Designing a minibinder against a bacterial succinyltransferase

Our target is 2,3,4,5-tetrahydropyridine-2,6-carboxylate N-succinyltransferase from Pseudomonadota, an enzyme of lysine biosynthesis. The site is a set of strands and their neighboring loops, where nonpolar side chains and exposed backbone lie beside several positive charges.

The target sequence is: MIVEEGSVISMGVYLGQSTKIYDRETGEVHYGRVPAGSVVVSGNLPSKDGKYSLYCAVIVKKVDAKTRW

We start from this 91-residue minibinder: SDEDRARFERLIREANSLLDEIARADSAYDRWRLFIDFIAVALDLPPSRRSIRVMERAQRLAEDLERRHGDIYRGSVPNASFLLSLLRAGQ

Predicted structure:
Amino acid sequence: MIVEEGSVISMGVYLGQSTKIYDRETGEVHYGRVPAGSVVVSGNLPSKDGKYSLYCAVIVKKVDAKTRW
Amino acid sequence: SDEDRARFERLIREANSLLDEIARADSAYDRWRLFIDFIAVALDLPPSRRSIRVMERAQRLAEDLERRHGDIYRGSVPNASFLLSLLRAGQ
């Protein structure tokens, strides 16, 4: 698992090699890498039919000068 | 500044509009995606009474949807209660 420079990881996020990483910008899931400057929170990715959910990390946005929290 | 005030009004308007969409969405997947969009907007809200009210609304909606549909936001979805705590600490 690689977390690239400048990323902000919220408290309680788990990042393992098999952790789904949902990218809000693309709507796609990937693994193994958090790109530079990502703001990451935890999530629970529901299946399309709603029968179950799986833990995921979520890239919600990129860090910018206006982001304060 | 006038630019900061206009941005704030847009963020508040957008955040509330997303909560309206979440309330009427028909599937857990759609509600989940919309909550992610809401959190992206909410992360940019400054500490203020209006920001707190938006987050309180979001928390109540999430709790209601968990009761009515079994949606899972606690601990795994960007948690409105966590963001609310940060906003209150910044007052």

At the start, the binder's helix 2 supplies much of the interface. Its W32 lies among target Y22, N44, L45, P46, C56 and V58, while its D37 and D44 form salt bridges with target R24 and K61, respectively. Every structure and outcome here reflects how a predictive model sees the interface, and none is a laboratory measurement. Each candidate is made from, and compared with, the best design so far, which we call the parent sequence.

1. Is A40->I + I72->K tolerated without loss of affinity? No, predicted affinity falls sharply. In the parent, A40 on helix 2 rests against target R24, and loop residue I72 against target N44. The candidate cannot be placed reliably, so we have no new contacts to read. Crowding at binder position 40 and charge at 72 are both plausible causes.

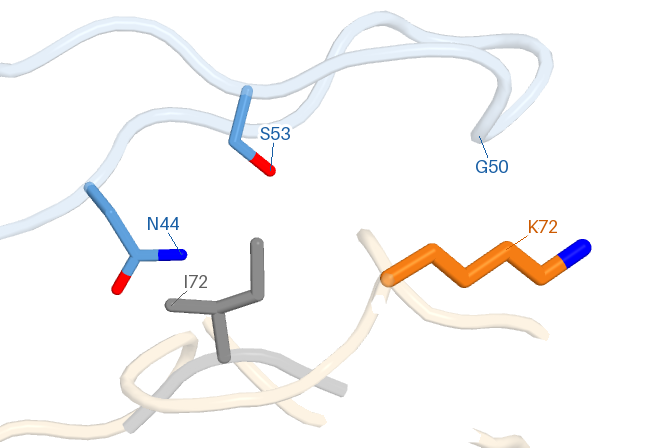
I72->K overlaid on the parent's pose near target N44, G50 and S53, with the old side chain gray, the new one orange and target residues blue. Here and below, any dashes link polar atoms that lie close in one sampled model; the description keeps to bonds found in a majority of the models.

2. Suppose I claim that I36->V + V77->Y + L86->A makes a better binder. Do you agree? You should disagree; the prediction is about equal, and the parent stays. On helix 2, the smaller V36 still reaches target R24 and V58. On helix 4, position 77 has no lasting contact either way, and A86 gives up leucine's contact with target W69. That loss may be minor, or offset as binder L43 and I72 reach target V60 and K51.

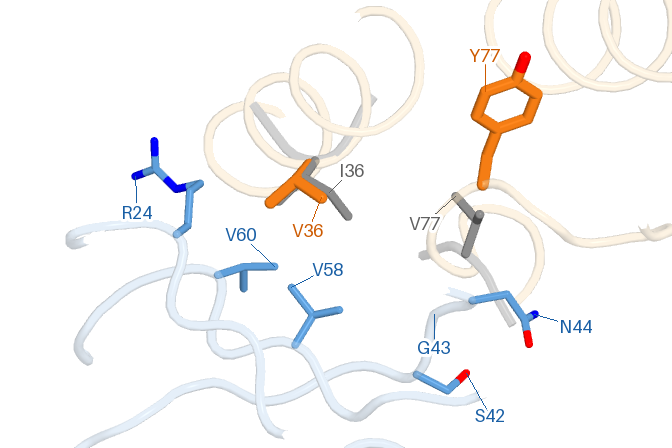
I36->V + V77->Y, with target R24, S42, G43, N44, V58 and V60.

3. Which word fits binding after D4->E + D37->R + S76->Q, stronger or weaker? Weaker, as modelled. Binder position 37 trades its salt bridge with target R24 for a like charge beside it, and E4 on helix 1 loses aspartate's bridge to target K66. Binder position 76 only grazes target S42 and G43 in either form, so poorer charge pairing is the likely cost.

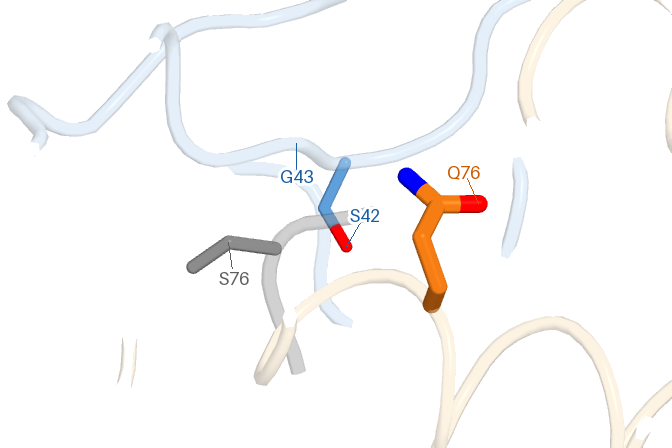
S76->Q near target S42 and G43, with the parent overlaid on the candidate's pose.

4. Can the binder take A40->Y + F82->Q without losing affinity? No, the predicted loss is large. Binder Y40 reaches beyond target R24 to V60 and K61, and Q82 on helix 4 turns a faint contact with target S10 into a hydrogen bond. But binder W32 leaves target V58, and binder R7 leaves target K66. Perhaps the bulky ring makes its contacts by shifting the rest of the interface.

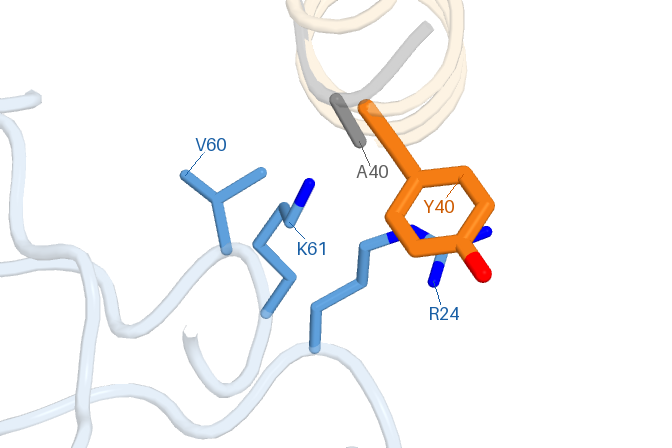
A40->Y beside target R24, V60 and K61.

5. Would you agree that A40->R + Y73->A binds better than the parent sequence? The prediction disagrees; it binds worse. Binder R40 exchanges alanine's contact with target R24 for packing and a backbone hydrogen bond at target V60. Binder loop position 73 has no steady contact before or after. Every enlargement of A40 has now fared badly, suggesting limited room, though each comes with another change.

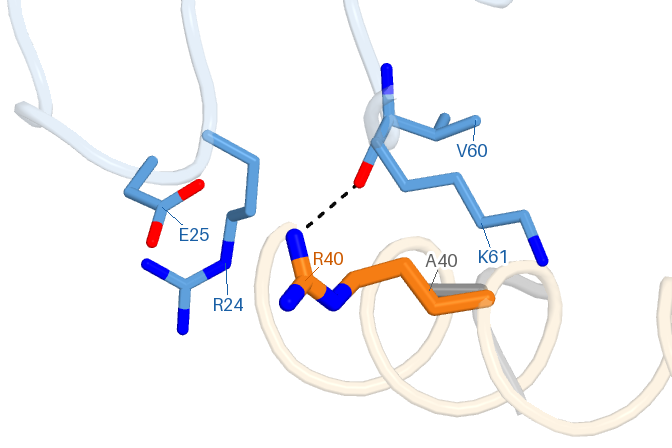
A40->R among target R24, E25, V60 and K61.

6. Is binding stronger or weaker with D37->Y + I72->H? Far weaker, by prediction, and no dependable pose emerges. Tyrosine cannot preserve binder D37's salt bridge with target R24, and histidine puts a polar ring where binder I72 meets target N44. Either could be responsible.

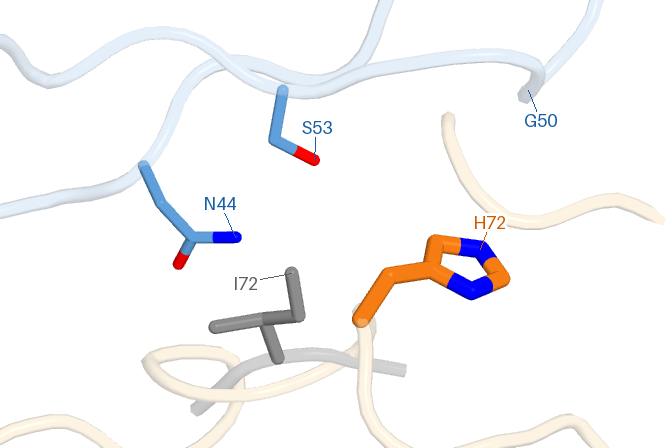
I72->H overlaid on the parent's pose near target N44, G50 and S53.

7. Is A28->V + I36->L + M55->V tolerated? Yes, and predicted affinity even improves, so this becomes the parent sequence. On helix 2, A28 only brushes target P46, whereas V28 settles against P46 and G50. Binder L36 keeps target R24 and V58 and adds Y22, while position 55 on helix 3 stays out of contact. Binder R33 gains a hydrogen bond to target Y22 and binder F82 closes on target S10, although binder W32 loses target C56 and V58. A better fit along helix 2 is a reasonable inference, but we cannot credit one change.

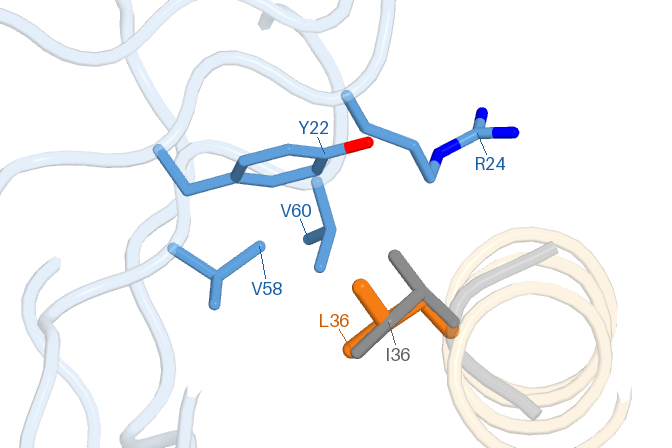
I36->L beside target Y22, R24, V58 and V60.

8. Say L36->F + D71->Y is the better binder. Agree or disagree? Disagree; it is predicted to bind worse. Binder F36 gains target V41 and G43, and loop residue Y71 makes a backbone hydrogen bond to target S53, which aspartate hardly reaches. Yet target Y22 loses both its packing with binder position 36 and its hydrogen bond from binder R33. Those contacts may be worth more than the new ones.

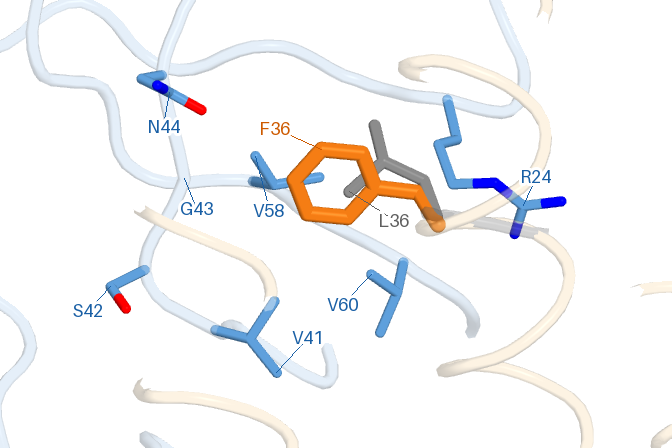
L36->F with target R24, V41, G43 and V58 among its neighbors.

9. Stronger or weaker for R7->M + I72->V + F82->Y? Neither; computed binding is about equal, and we keep the parent. Binder M7 lies against target K66 as arginine does, suggesting that this contact needs no charge. Binder V72 only skims the target's G50 to S53 stretch, where isoleucine packs, and binder Y82 keeps target S10 while exchanging W69 for M11.

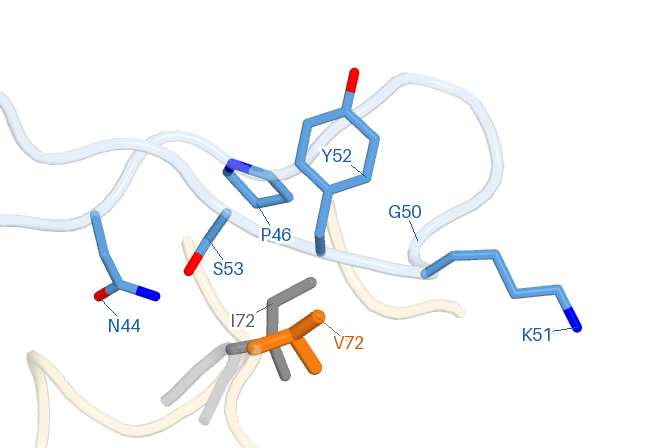
I72->V near target N44, P46 and G50 through S53.

10. Does affinity survive R33->A + R74->M? No, it drops steeply in the model. Binder A33 cannot make arginine's hydrogen bond to target Y22, and binder L36 loses that tyrosine too, while binder I72 leaves target G50. Position 74 on helix 4 stays at the fringe of target N44. Suspicion therefore falls on the lost hold around target Y22, though neither change is tested alone.

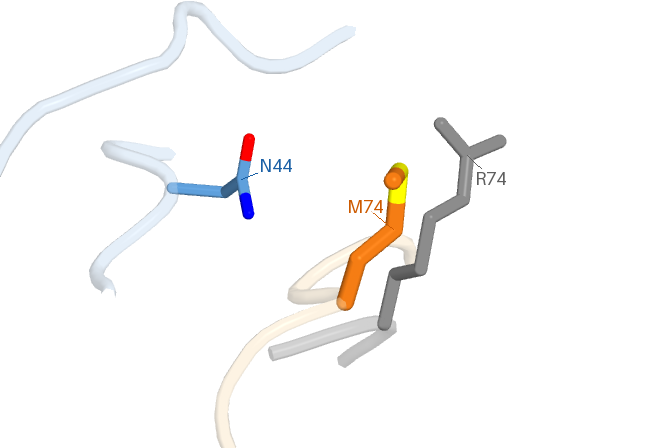
R74->M beside target N44.

11. If I call D4->L + N79->F an improvement, do you agree? Disagree; predicted binding is worse. On helix 4, F79 keeps asparagine's contact with target V41, but its ring cannot replace the hydrogen bond to the backbone of target S42. Binder L4 loses a marginal contact with target K66. Binder L43 and F82 also leave target W69, and F82 leaves target S10. The amide at binder position 79 may help seat this region.

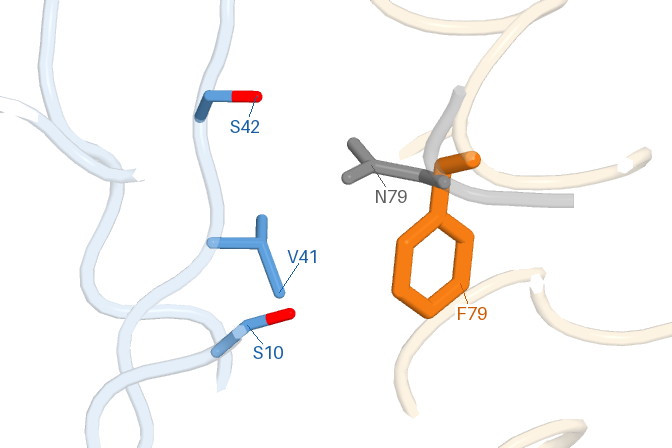
N79->F beside target S10, V41 and S42.

12. Which is it for L36->F + R74->P, stronger or weaker? Much weaker, as computed. Binder F36 again gives up target Y22, this time for V41 and V60, and binder R33 again loses its hydrogen bond. Binder P74 sits closer against target N44 than arginine does, but proline restricts the backbone and may distort helix 4.

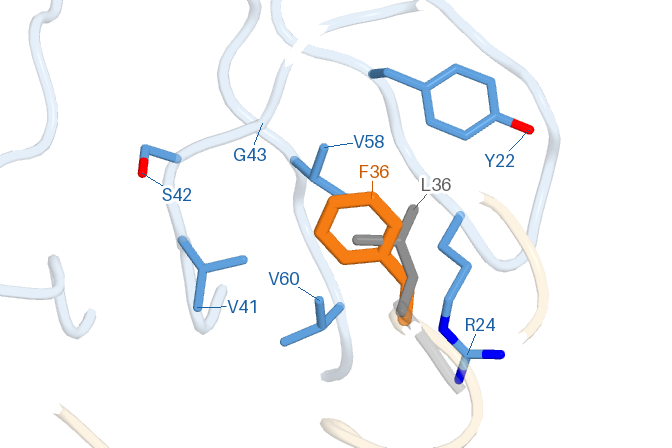
L36->F with target Y22, R24, V41, V58 and V60 among its neighbors.

13. Is D4->Q + V28->R + L36->I tolerated without loss? No, predicted affinity declines. Binder I36 touches the same target residues as leucine, and binder Q4 loses only a glancing contact with target K66. Binder R28 replaces valine's packing at target P46 and G50 with hydrogen bonds to the G50 backbone and S53. Such bonds must compete with water and may not repay the lost packing, but the contacts do not settle the cause.

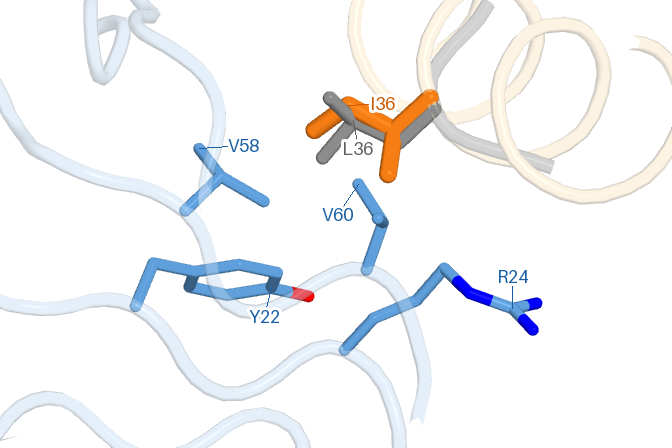
L36->I beside target Y22, R24, V58 and V60.

14. Would you accept that Y29->R + L36->R + I72->E binds better? You should not; it is predicted to be far worse, with no trustworthy pose. In the parent, Y29 and I72 both meet target P46, and L36 meets target Y22, R24 and V58. All three packing residues become charged, which probably makes them costly to bury, and binder R36 may also repel target R24.

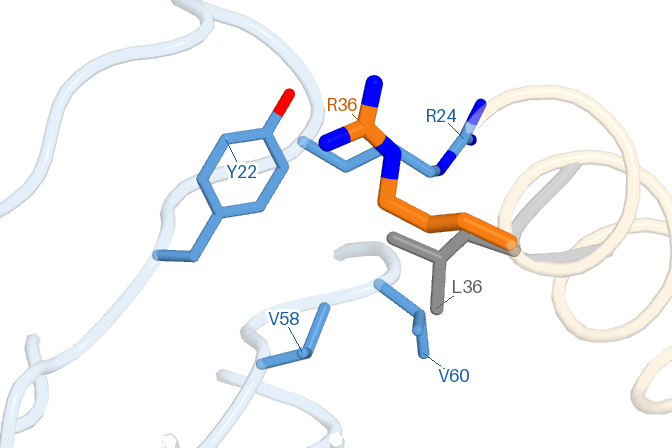
L36->R overlaid on the parent's pose near target Y22, R24, V58 and V60.

15. Does E56->R + F82->N make binding stronger or weaker? Stronger, by prediction, and it becomes the parent sequence. Where binder F82 leans on target S10 and W69, N82 hydrogen bonds to S10 and the backbone of M11. Binder I39 gains target V60, and binder I72 shifts from target G50 to K51, adding a backbone hydrogen bond to S53. A short amide seems to suit this target loop, although position 56 on helix 3, never in steady contact, could contribute indirectly.

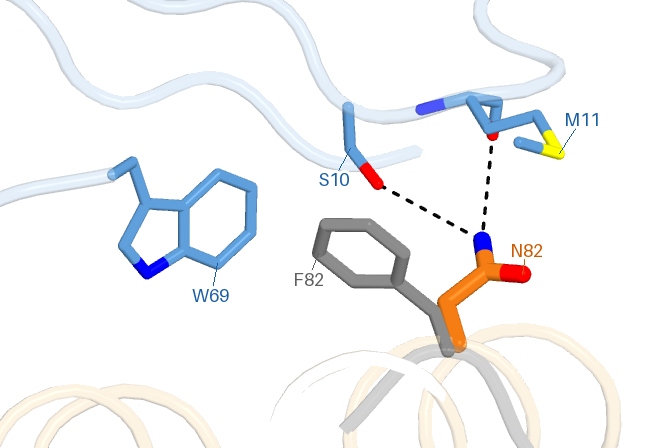
F82->N beside target S10, M11 and W69.

16. Can R33->L + P46->A + I72->T be made at no cost to affinity? No, modelled affinity falls. Binder T72 gives up isoleucine's contacts with target K51, Y52 and S53 and merely grazes G50. Binder position 33 only brushes target Y22 in either form, but binder Y29 loses a hydrogen bond to it. The binder's own loop position 46 gains just a faint touch of target R68, apparently too little to compensate.

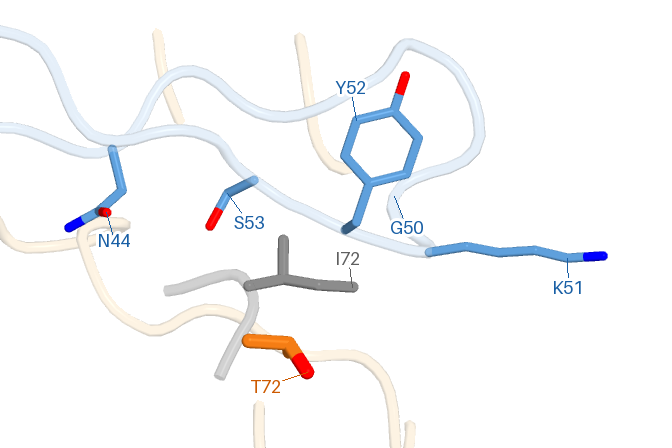
I72->T near target N44 and G50 through S53.

17. Suppose I say D20->P + I72->T + G75->A binds better. Agree or disagree? Agree; predicted binding improves, and these changes are kept. On helix 4, G75 scarcely reaches target N44, whereas A75 makes a backbone hydrogen bond to it and nestles against S42 and G43. Binder position 72 moves from target K51, Y52 and S53 to P46, binder W32 regains target C56, and position 20 on helix 1 stays out of contact. Alanine may fill a small gap and steady the helix. Since I72->T also appears in the preceding, weaker candidate, its company evidently matters.

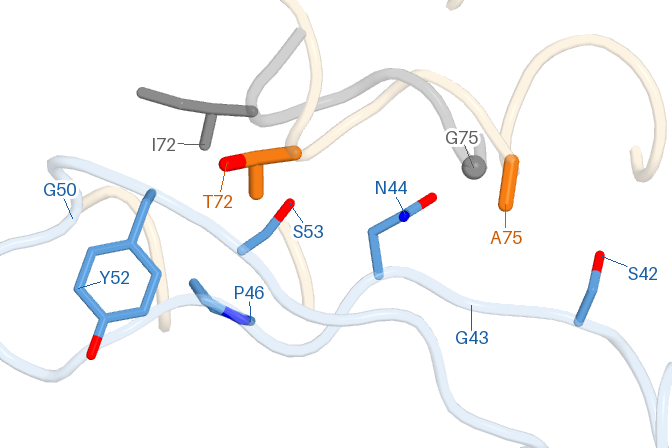
I72->T + G75->A, with target S42, G43, N44, P46, G50, Y52 and S53.

Candidate 17 is the best overall, carrying forward the changes of candidates 7 and 15. It is predicted to bind far better than the start, with a confidently modelled interface.

Its sequence is: SDEDRARFERLIREANSLLPEIARADSVYDRWRLFLDFIAVALDLPPSRRSIRVVRRAQRLAEDLERRHGDTYRASVPNASNLLSLLRAGQ

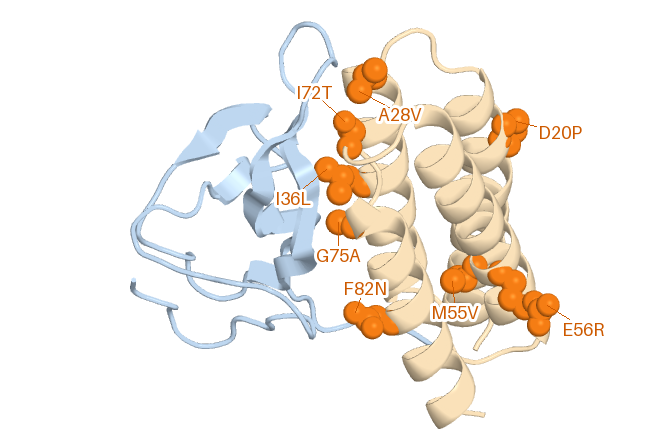
The whole final complex, with the target pale blue, the binder pale orange and side chains that differ from the start as orange spheres.

So what does this target want? The predictions favor nonpolar packing from binder helix 2: V28 against target P46 and G50, the aromatic W32 (never varied) around target N44 to P46, and L36 against target Y22, R24 and V58. Beside these, they favor hydrogen bonds from binder Y29 and R33 to target Y22, and acids at binder positions 37 and 44 facing target R24 and K61. On helix 4, they favor a small A75 against target S42 and G43, with the short amides N79 and N82 bonding to the target's S42 backbone and S10.

The predictions discourage enlarging binder A40, removing the acid at 37, putting a ring or charge at 36 or 72, and letting go of target Y22. Because every candidate combines changes, each of these preferences remains an inference.